The target was Arf-GAP with coiled-coil, ANK repeat and PH domain-containing protein, from Percomorphaceae.

Target sequence, possibly a single domain: MSLDGTRLLFEGFLQKRKDSIKLRWATYWFRLQNTTLFFYTKKNGSASHLRSYYYIYTVQSVREVQRADSSRFMFEIIMKNGKKKMLAAETAELRQQWVEQLWQSMHLSGCRISDVSPRQ

Starting antibody Fv, with VH and VL each numbered sequentially: VH: QVQLQQPGAELVKPGASVKLSCKASGYTFTYYHMNWVKQRPGQGLEWIGNVFPDDGDTNYNEKFKNKATLTVDTSSSTAYMQLSSLTSDDSAFYYCVRDYAVTLGYWGQGTLVTVSA VL: EIVMTQAAPSVPVTPGESVSISCRSSKSLLQSGEPRYLNWFLQRPGQSPQLLIYRVSNRFSGVPDRFSGSGSETAFTLRTSRVEAEDVGVYYCMQSLEFPFTFGSGTKLELK

This is the structural model for those sequences.
């Protein structure tokens, strides 16, 4: 019950690709709070700095993207409408953590964690 | 100062299409969702959908997904909504509305669309 | 989708009175620990709507401090103290917890 409150799962800077054709990237402060992913124009941004958000229930999957010729540690959010959001973390470890936390949020959003439901 | 400029009125025939414009100024256009809201005269409000100008991503109210198409032109800081196959049920005010804190923060004055034979 | 209900279509008021307008949601807006995305708008006669309150209780820029909001999981209240003539209009609640965003049917505040 309390874990479903205003729980912050993860936060940090990520680069977001703005346009797949032009391959331009911008850096935002991302905040995964329970089942919504917010991103802000500055670190620890307030309501006025909120740029956009993804409701996690609209996400179909999240996966790492491996590119041998890039210094970016990329991962992709695939939306249920088929659109893809390319993101990049500063390190491979951060990429892994983001993917894991996003999957955890997807399980919370789905309301069905059958074999791994908490006992408490 | 955030401003959203919409034309005041559009008169169109049944079966036609219309493309409504919303010219934004006073902020960075690509930084916020642009929403569209319908209000039939003397009636309540309906959210149509939104677009994020940074990447063109859209979300539609299922009720309007076959009626409205939301696009942006970032070079002119203008959002568009095209309404297709117009009927008298489409006669309404249509507002563009900029996001603020996951809600409808800054409203245009609205365009009155009148569908008349 | 989430249905927003404003049971009172109108509330008559005398200037200087305090008034409350109620809104209920068909689903808990506190559900799954999300911020309570309950918003209030005022549409004055002949004008477009304007944001008054976001996230239950936060006043938008320029909104007088006589407006306040409160609420629970499904029941929300907008209050305005010492009503002024400029407060006349239709008040809408709206949820932005999930798509589609949905409005209540509105409550008209009108002078007696």
């Amino acid at each position: 019950m309390s874990l479903d409150g205003t729980r912050l799962l993860f936060e940090g800077f990520l680069q977001k690709r703005k346009d797949s054709i032009k391959l331009r990237w911008a850096t935002y402060w991302f905040r995964l709070q329970n089942t919504t992913l917010f991103f802000y124009t500055k670190k620890n941004g307030s309501a006025s700095h909120l740029r956009s958000y993804y409701y996690i229930y609209t996400v179909q999957s999240v996966r790492e993207v491996q590119r041998a010729d890039s210094s970016r540690f990329m991962f992709e959010i695939i939306m249920k409408n088929g659109k893809k959001k390319m993101l990049a973390a500063e390190t491979a470890e951060l990429r892994q953590q983001w993917v894991e936390q996003l999957w955890q949020s997807m399980h919370l959003s789905g309301c069905r964690i059958s074999d791994v439901s908490p006992r408490q | 100062q955030v401003q959203l400029q919409q034309p005041g009125a559009e008169l169109v025939k049944p079966g036609a299409s219309v493309k409504l414009s919303c010219k934004a100024s006073g902020y960075t256009f690509t930084y916020y969702h642009m929403n569209w809201v319908k209000q039939r005269p003397g009636q309540g409000l309906e959210w149509i959908g939104n677009v994020f100008p940074d990447d063109g991503d859209t979300n539609y109210n299922e009720k309007f997904k076959n009626k409205a198409t939301l696009t942006v032109d970032t070079s002119s800081s203008t959002a568009y909504m095209q309404l297709s196959s117009l009927t008298s049920d489409d006669s309404a005010f249509y507002y563009c509305v900029r996001d603020y804190a996951v809600t409808l923060g800054y409203w245009g004055q609205g365009t009155l669309v009148t569908v008349s034979a | 989708e989430i249905v927003m209900t404003q049971a009172a279509p109108s509330v008559p008021v005398t200037p200087g009175e305090s008034v409350s307008i109620s809104c209920r949601s068909s689903k808990s807006l506190l559900q799954s620990g999300e911020p309570r995305y309950l918003n209030w708008f005022l549409q004055r006669p002949g004008q477009s709507p304007q944001l008054l309150i976001y996230r239950v209780s936060n006043r938008f820029s320029g909104v007088p401090d006589r407006f306040s909001g409160s609420g629970s999981e499904t029941a929300f209240t907008l209050r305005t103290s010492r009503v002024e003539a400029e407060d006349v209009g239709v008040y809408y609640c709206m949820q932005s917890l999930e798509f589609p965003f949905t409005f209540g049917s509105g409550t008209k505040l009108e002078l007696k």

Every structure here was computed rather than measured, as was each verdict on whether a change strengthened, weakened or preserved binding.

The first round tested VH Y100R, and this variant was predicted to associate far less readily than the starting design. VH Tyr100, in CDR-H3, had rested against the target's Ala47 and Ser48. With arginine there, no reliable complex emerged. A flexible, charged side chain was probably a poor substitute for a ring lying on these small helical residues. The starting design remained the baseline.

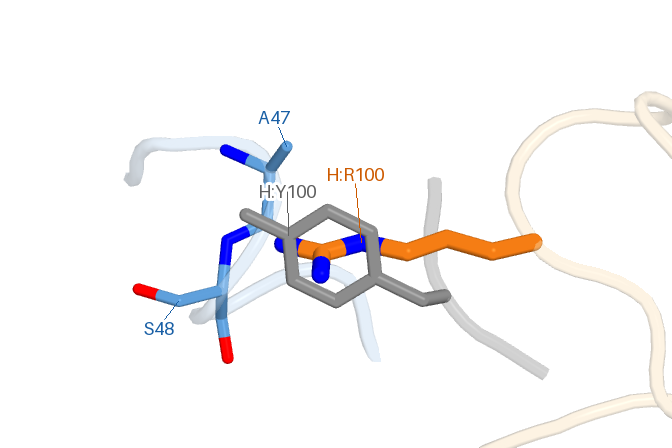
VH Y100R beside target Ala47 and Ser48, with the old side chain in gray, the new one in orange and target residues in blue. These views use one predicted model apiece and draw its polar contacts as dashes; the text goes by what most predictions agree on, which may be fewer bonds.

After VH F52E, the predicted affinity was higher. In CDR-H2, the phenylalanine had packed against target Phe39, Arg51 and Ser52. The glutamate instead formed salt bridges with target Lys16, Arg51 and Lys85, and both hydrogen-bonded to and packed against target Tyr54. Nearby, VH Asp54 and Asp55 each gave up a salt bridge, while VH Asp57 gained a hydrogen bond to target Asn81. A carboxylate apparently suited this basic patch better than a ring did. This variant became the baseline.

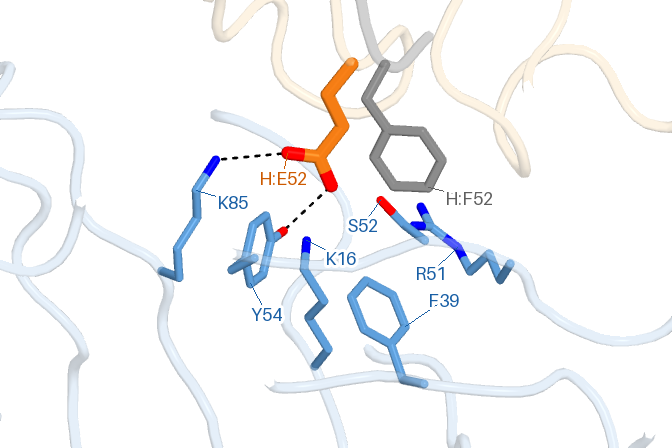
VH F52E among target Lys16, Phe39, Arg51, Ser52, Tyr54 and Lys85.

The binder was next changed by VH T30K, and the computed result was impaired binding. VH Thr30, in CDR-H1, had hydrogen-bonded through its backbone to target Arg51. The lysine lost that bond and brought a positive charge close to target Lys18, so repulsion was a likely cause. The change was dropped.

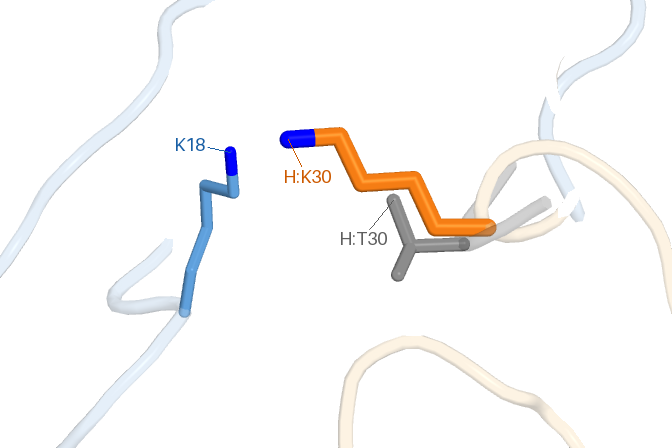
VH T30K near target Lys18.

VL E98I did essentially nothing to predicted binding. Both glutamate and isoleucine packed against target Tyr57 from this CDR-L3 position, suggesting that the contact needed no charge. Elsewhere, VH Val102 lost its packing on target Phe38, and VL Phe99 its packing on target Tyr53, at no evident net cost. The baseline stood.

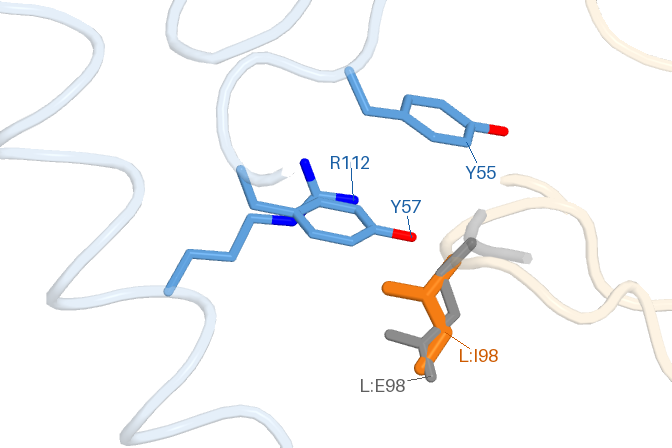
VL E98I with target Tyr55, Tyr57 and Arg112.

The next change, VL Y54V, weakened binding in the prediction. Although a framework residue, VL Tyr54 touched target Ala47 in the baseline, whereas valine, probably too short, made no stable contact. VH Tyr100 also lost its contact with target Ser48, and VH Glu52 its salt bridge to target Lys16. The tyrosine was kept.

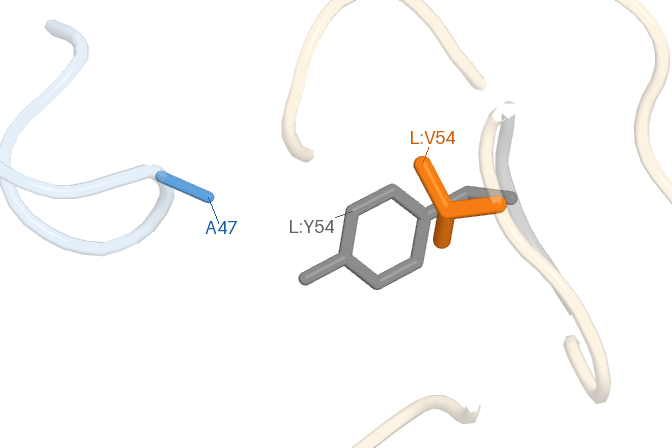
VL Y54V opposite target Ala47.

For VH G56L + T58R + D99S, the computed call was much worse. The original residues had only grazed target Lys83, Asn81 and Tyr53, respectively, yet the variant could not be placed on the target with confidence. Those faint contacts did not explain the result. Replacing a glycine may have strained CDR-H2, and the other two changes made the binder more positive, but these effects could not be separated. None was kept.

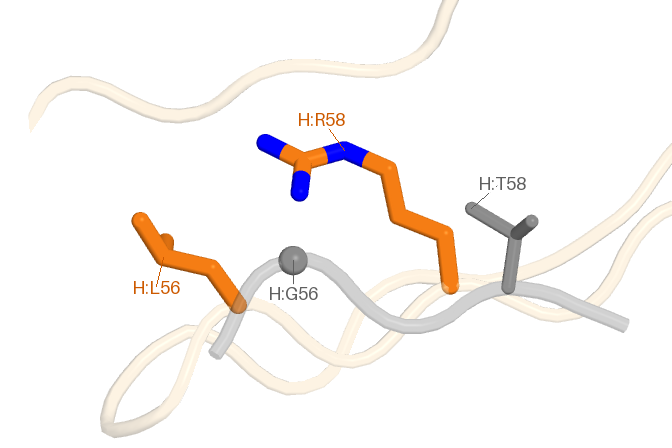
VH G56L and T58R, with no target residue near enough to be drawn.

The VH D54R variant was predicted to associate far less readily than the baseline. The CDR-H2 aspartate had formed salt bridges with target Lys16 and Arg51. Arginine still packed against target Lys18, but set its positive charge beside both that residue and target Arg51. The binder shifted on the target, and VL Phe99 came off target Tyr53. Turning attraction into repulsion was the likely cause, and the aspartate stayed.

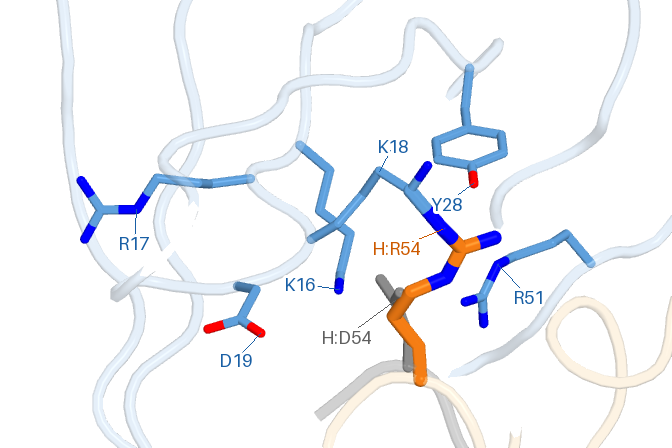
VH D54R with target Lys16, Lys18, Asp19 and Arg51.

After VH Y100F + VL S32G + VL E98Q, the modelled affinity was higher. VH Phe100 kept the ring contact with target Ala47, though not with Ser48. In CDR-L1, VL Ser32 had brushed target Arg7 and Asn34, and the glycine brushed target Gly5 and Arg7. VL Gln98 packed on target Tyr57 as the glutamate had. These small differences offered no clear explanation, and no single change could take the credit. All three entered the baseline.

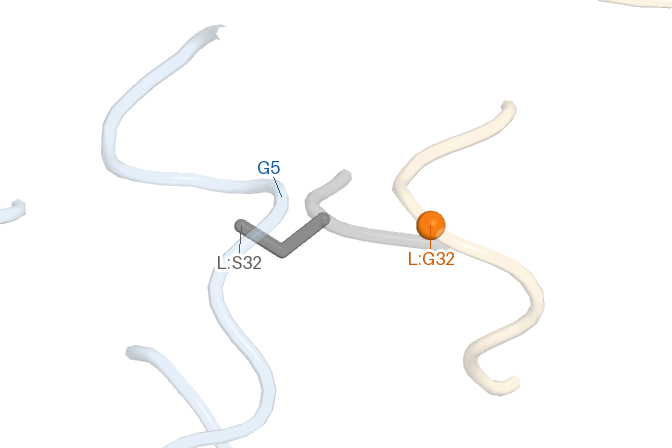
VL S32G near target Gly5, with the old binder laid onto the new pose.

The following round introduced VH Y31R + VH D54G + VL E34Q, and a severe impairment was predicted. No dependable pose was found. In the baseline, VH Tyr31 had packed on target Arg51, VH Asp54 had paired with target Lys16 and Arg51, and VL Glu34 had lightly touched target Gln33 and Asn34. Adding a positive charge and removing a negative one at the same basic patch plausibly did the harm, though neither was tested alone. The set was discarded.

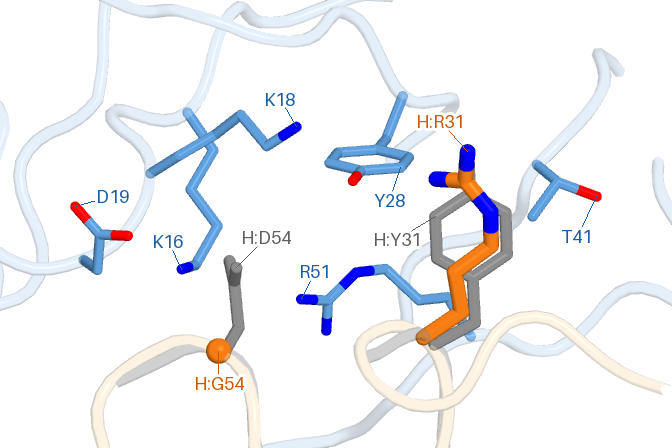
VH Y31R and D54G laid onto the earlier pose, near target Lys16, Lys18 and Arg51.

VH F100Q + VL E34D + VL S96D sharply reduced predicted binding, again leaving no trustworthy complex. The changes removed the ring resting on target Ala47, shortened an acid at the edge of target Gln33 and Asn34, and put a charge where VL Ser96 had made a backbone hydrogen bond to target Tyr55. Losing the ring echoed the first round, but the blame could not be assigned. The baseline was unchanged.

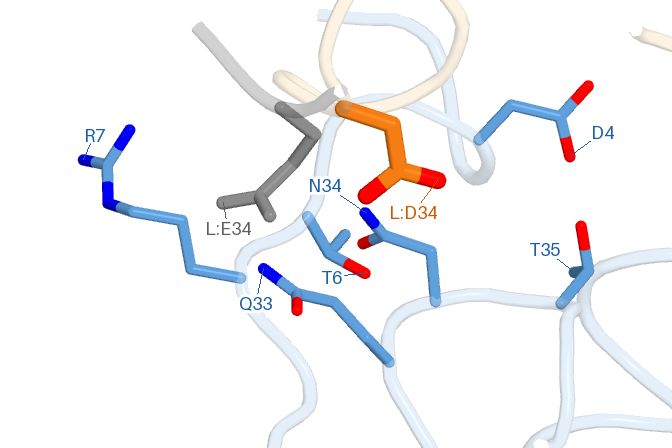
VL E34D laid onto the earlier pose, near target Arg7, Gln33, Asn34 and Thr35.

VH D54R came up again, now on the newer baseline, and it greatly weakened modelled binding. Salt bridges to target Lys16 and Arg51 once more gave way to a like charge beside target Lys18 and Arg51. Both VH Phe100 and VL Tyr54 also lost contact with target Ala47. Seeing this on two backgrounds strengthened the case for repulsion, and the change was rejected.

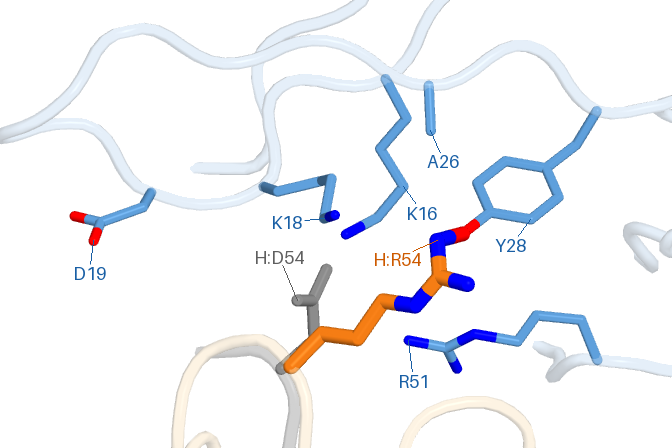
VH D54R on the newer baseline, with target Lys16, Lys18, Asp19 and Arg51.

For VH E52Y + VH D57Y + VL Y37F, the predicted call was worse. VH Tyr52 packed on target Phe39 and Ser52 and hydrogen-bonded to Arg51, giving up the glutamate's contacts with target Tyr54 and Lys85. VH Tyr57 spread over target Met79, Asn81, Lys83 and Lys85 and kept the hydrogen bond to Asn81, but could form no salt bridge. VL Phe37 packed on target Phe38 as the tyrosine had. The extra packing seemingly failed to repay the lost charge pairing at target Lys85, and the baseline held.

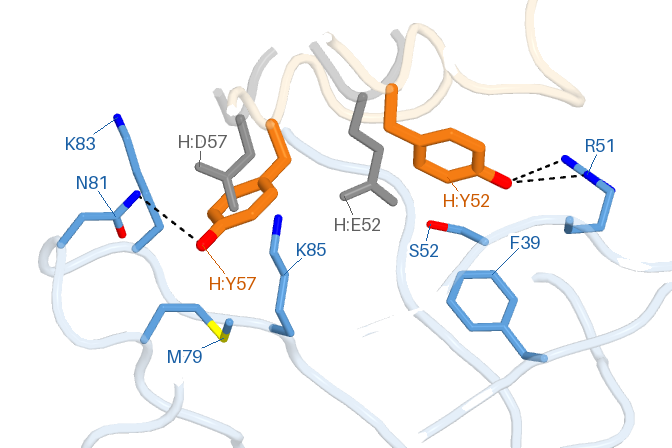
VH E52Y and D57Y with target Phe39, Arg51, Ser52, Met79, Asn81, Lys83 and Lys85.

The VH N50H + VH D57E + VL Q98Y variant was expected to associate much less readily. VH His50, like the asparagine, scarcely reached target Tyr53, and VL Tyr98 still packed on target Tyr57. VH Glu57 formed salt bridges with target Lys83 and Lys85 but lost the hydrogen bond to Asn81. Meanwhile VH Glu52 lost its hold on target Tyr54 and Lys85, although VH Asp54 and Asp55 gained salt bridges. Placement of the acids may have mattered more than the number of charge pairs. Nothing was carried forward.

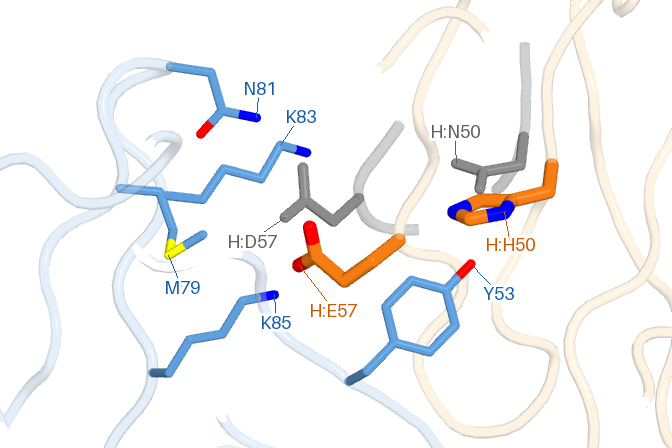
VH N50H and D57E with target Tyr53, Asn81, Lys83 and Lys85.

After VL Y37F alone, the predicted affinity was about the same. Either ring packed against target Phe38 from this CDR-L1 position, so the hydroxyl appeared dispensable, and a new backbone hydrogen bond from VL Glu34 to target Gln33 brought no clear benefit. This suggested that the earlier loss with VH E52Y + VH D57Y + VL Y37F had come from the VH changes. The baseline kept its tyrosine.

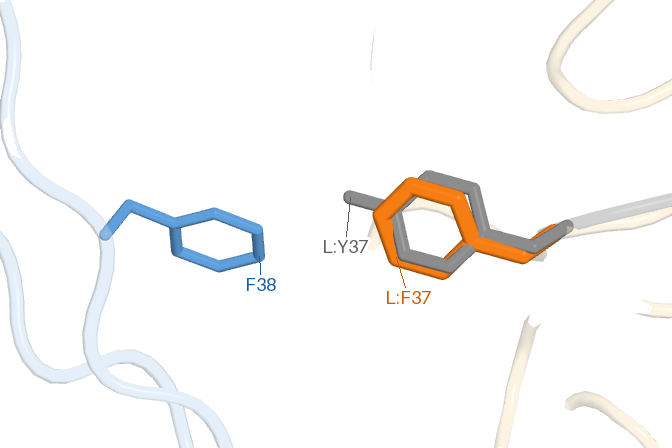
VL Y37F against target Phe38.

The binder was then changed by VH E52D + VH F100P + VL S96D, with a large computed loss of binding and no credible pose. The shorter acid might not have reached target Tyr54 and Lys85 as VH Glu52 had. Proline removed the aromatic contact with target Ala47 and could have bent CDR-H3, while VL Asp96 again put a charge by target Tyr55. Any of these could have contributed, and all were dropped.

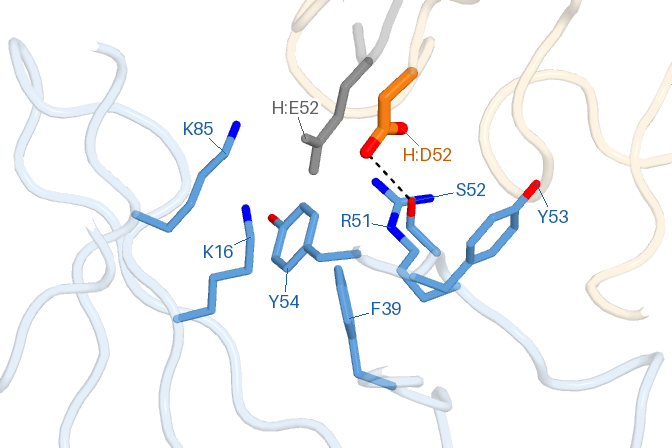
VH E52D with target Lys16, Arg51, Tyr54 and Lys85.

VH D55V + VL S96D + VL F99Y strongly reduced predicted binding. VH Asp55 had made a backbone hydrogen bond to target Lys83 and a salt bridge to Lys85, whereas valine only packed on target Asp19. VH Asp57 also lost its bond to target Asn81. VL Asp96 preserved the backbone bond to target Tyr55. VL Tyr99 traded packing on target Tyr53 for a hydrogen bond, keeping its contacts with target Tyr55 and Tyr57. The disturbed acidic loop was a plausible cause, but so was VL S96D, which had appeared only in much weaker variants. The baseline stayed.

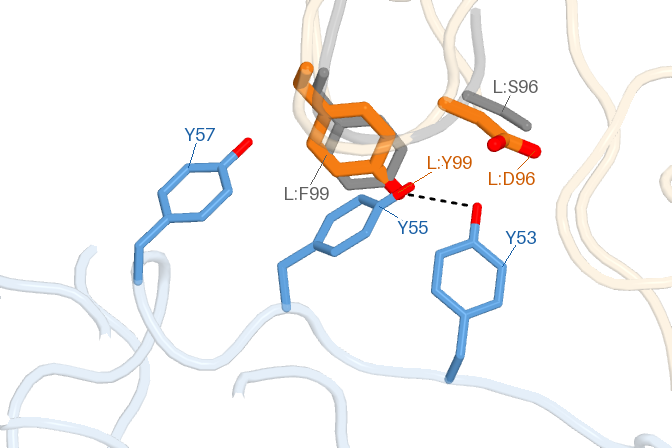
VL S96D and F99Y with target Tyr53, Tyr55 and Tyr57.

The next combination, VH Y31D + VL Y37F + VL N58D, improved predicted binding. VH Tyr31 had simply packed on target Arg51. The aspartate kept that packing and added a backbone hydrogen bond to it, along with salt bridges to target Lys18 and Arg51. In turn, VH Thr30 lost its bond to target Arg51, and VH Asp54 its bridge to target Lys16. VL Phe37 stayed on target Phe38, and VL position 58 made no lasting contact before or after. Since VL Y37F alone had been neutral, VH Y31D was the likeliest contributor, though a longer-range effect of VL Asp58 could not be excluded. All three were kept.

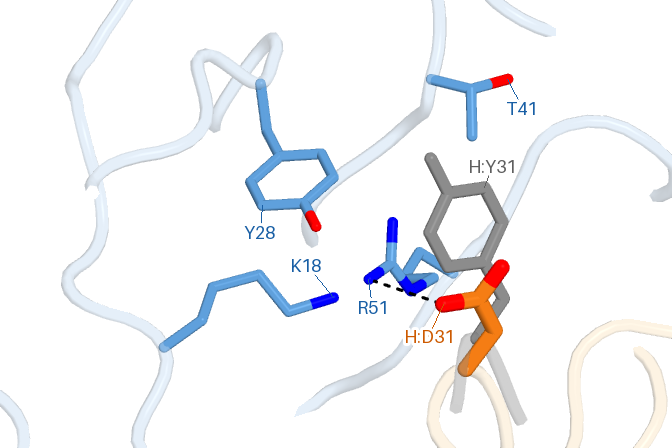
VH Y31D with target Lys18, Tyr28, Thr41 and Arg51.

That variant was the best overall, with a confidently modelled interface and far better predicted binding than the start. It carried VH Y31D + F52E + Y100F and VL S32G + Y37F + N58D + E98Q.

Final sequence: VH: QVQLQQPGAELVKPGASVKLSCKASGYTFTDYHMNWVKQRPGQGLEWIGNVEPDDGDTNYNEKFKNKATLTVDTSSSTAYMQLSSLTSDDSAFYYCVRDFAVTLGYWGQGTLVTVSA VL: EIVMTQAAPSVPVTPGESVSISCRSSKSLLQGGEPRFLNWFLQRPGQSPQLLIYRVSDRFSGVPDRFSGSGSETAFTLRTSRVEAEDVGVYYCMQSLQFPFTFGSGTKLELK

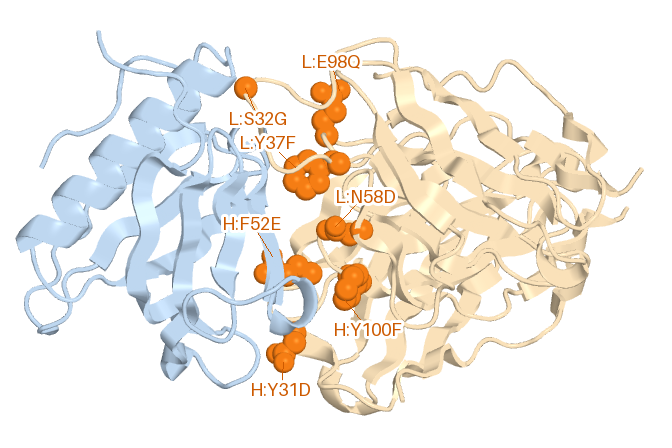
The final complex, with the target in pale blue, the binder in pale orange and side chains that differ from the start as orange spheres.

Above all, the predictions favored well-placed acids facing the target's basic surface: VH Asp31 at target Lys18 and Arg51, VH Glu52 at target Tyr54 and Lys85, and VH Asp55 and Asp57 around target Asn81, Lys83 and Lys85. They also favored aspartate over arginine at VH 54, although in the final model it hydrogen-bonded to target Asp19 and Ser20 and formed no salt bridge. Because it and VH Asp55 lay near the negative charge of target Asp19, still more acid there might not help.

Elsewhere the favored designs offered rings and other nonpolar side chains: VH Phe100 and VL Tyr54 on target Ala47, a ring at VL 37 on target Phe38, and VH Val102 and VL Phe99 on the patch around target Tyr53 and Tyr55. VH His33 and the backbones of VL Ser96 and Phe99 added hydrogen bonds, while VL 98 tolerated quite different side chains. The predictions argued against positive charge at VH 30, 54 or 100 and against shrinking VL Tyr54. Less certainly, since the evidence came from combined changes, they also disfavored arginine at VH 31, replacing the acids at VH 55 and 57, and aspartate at VL 96.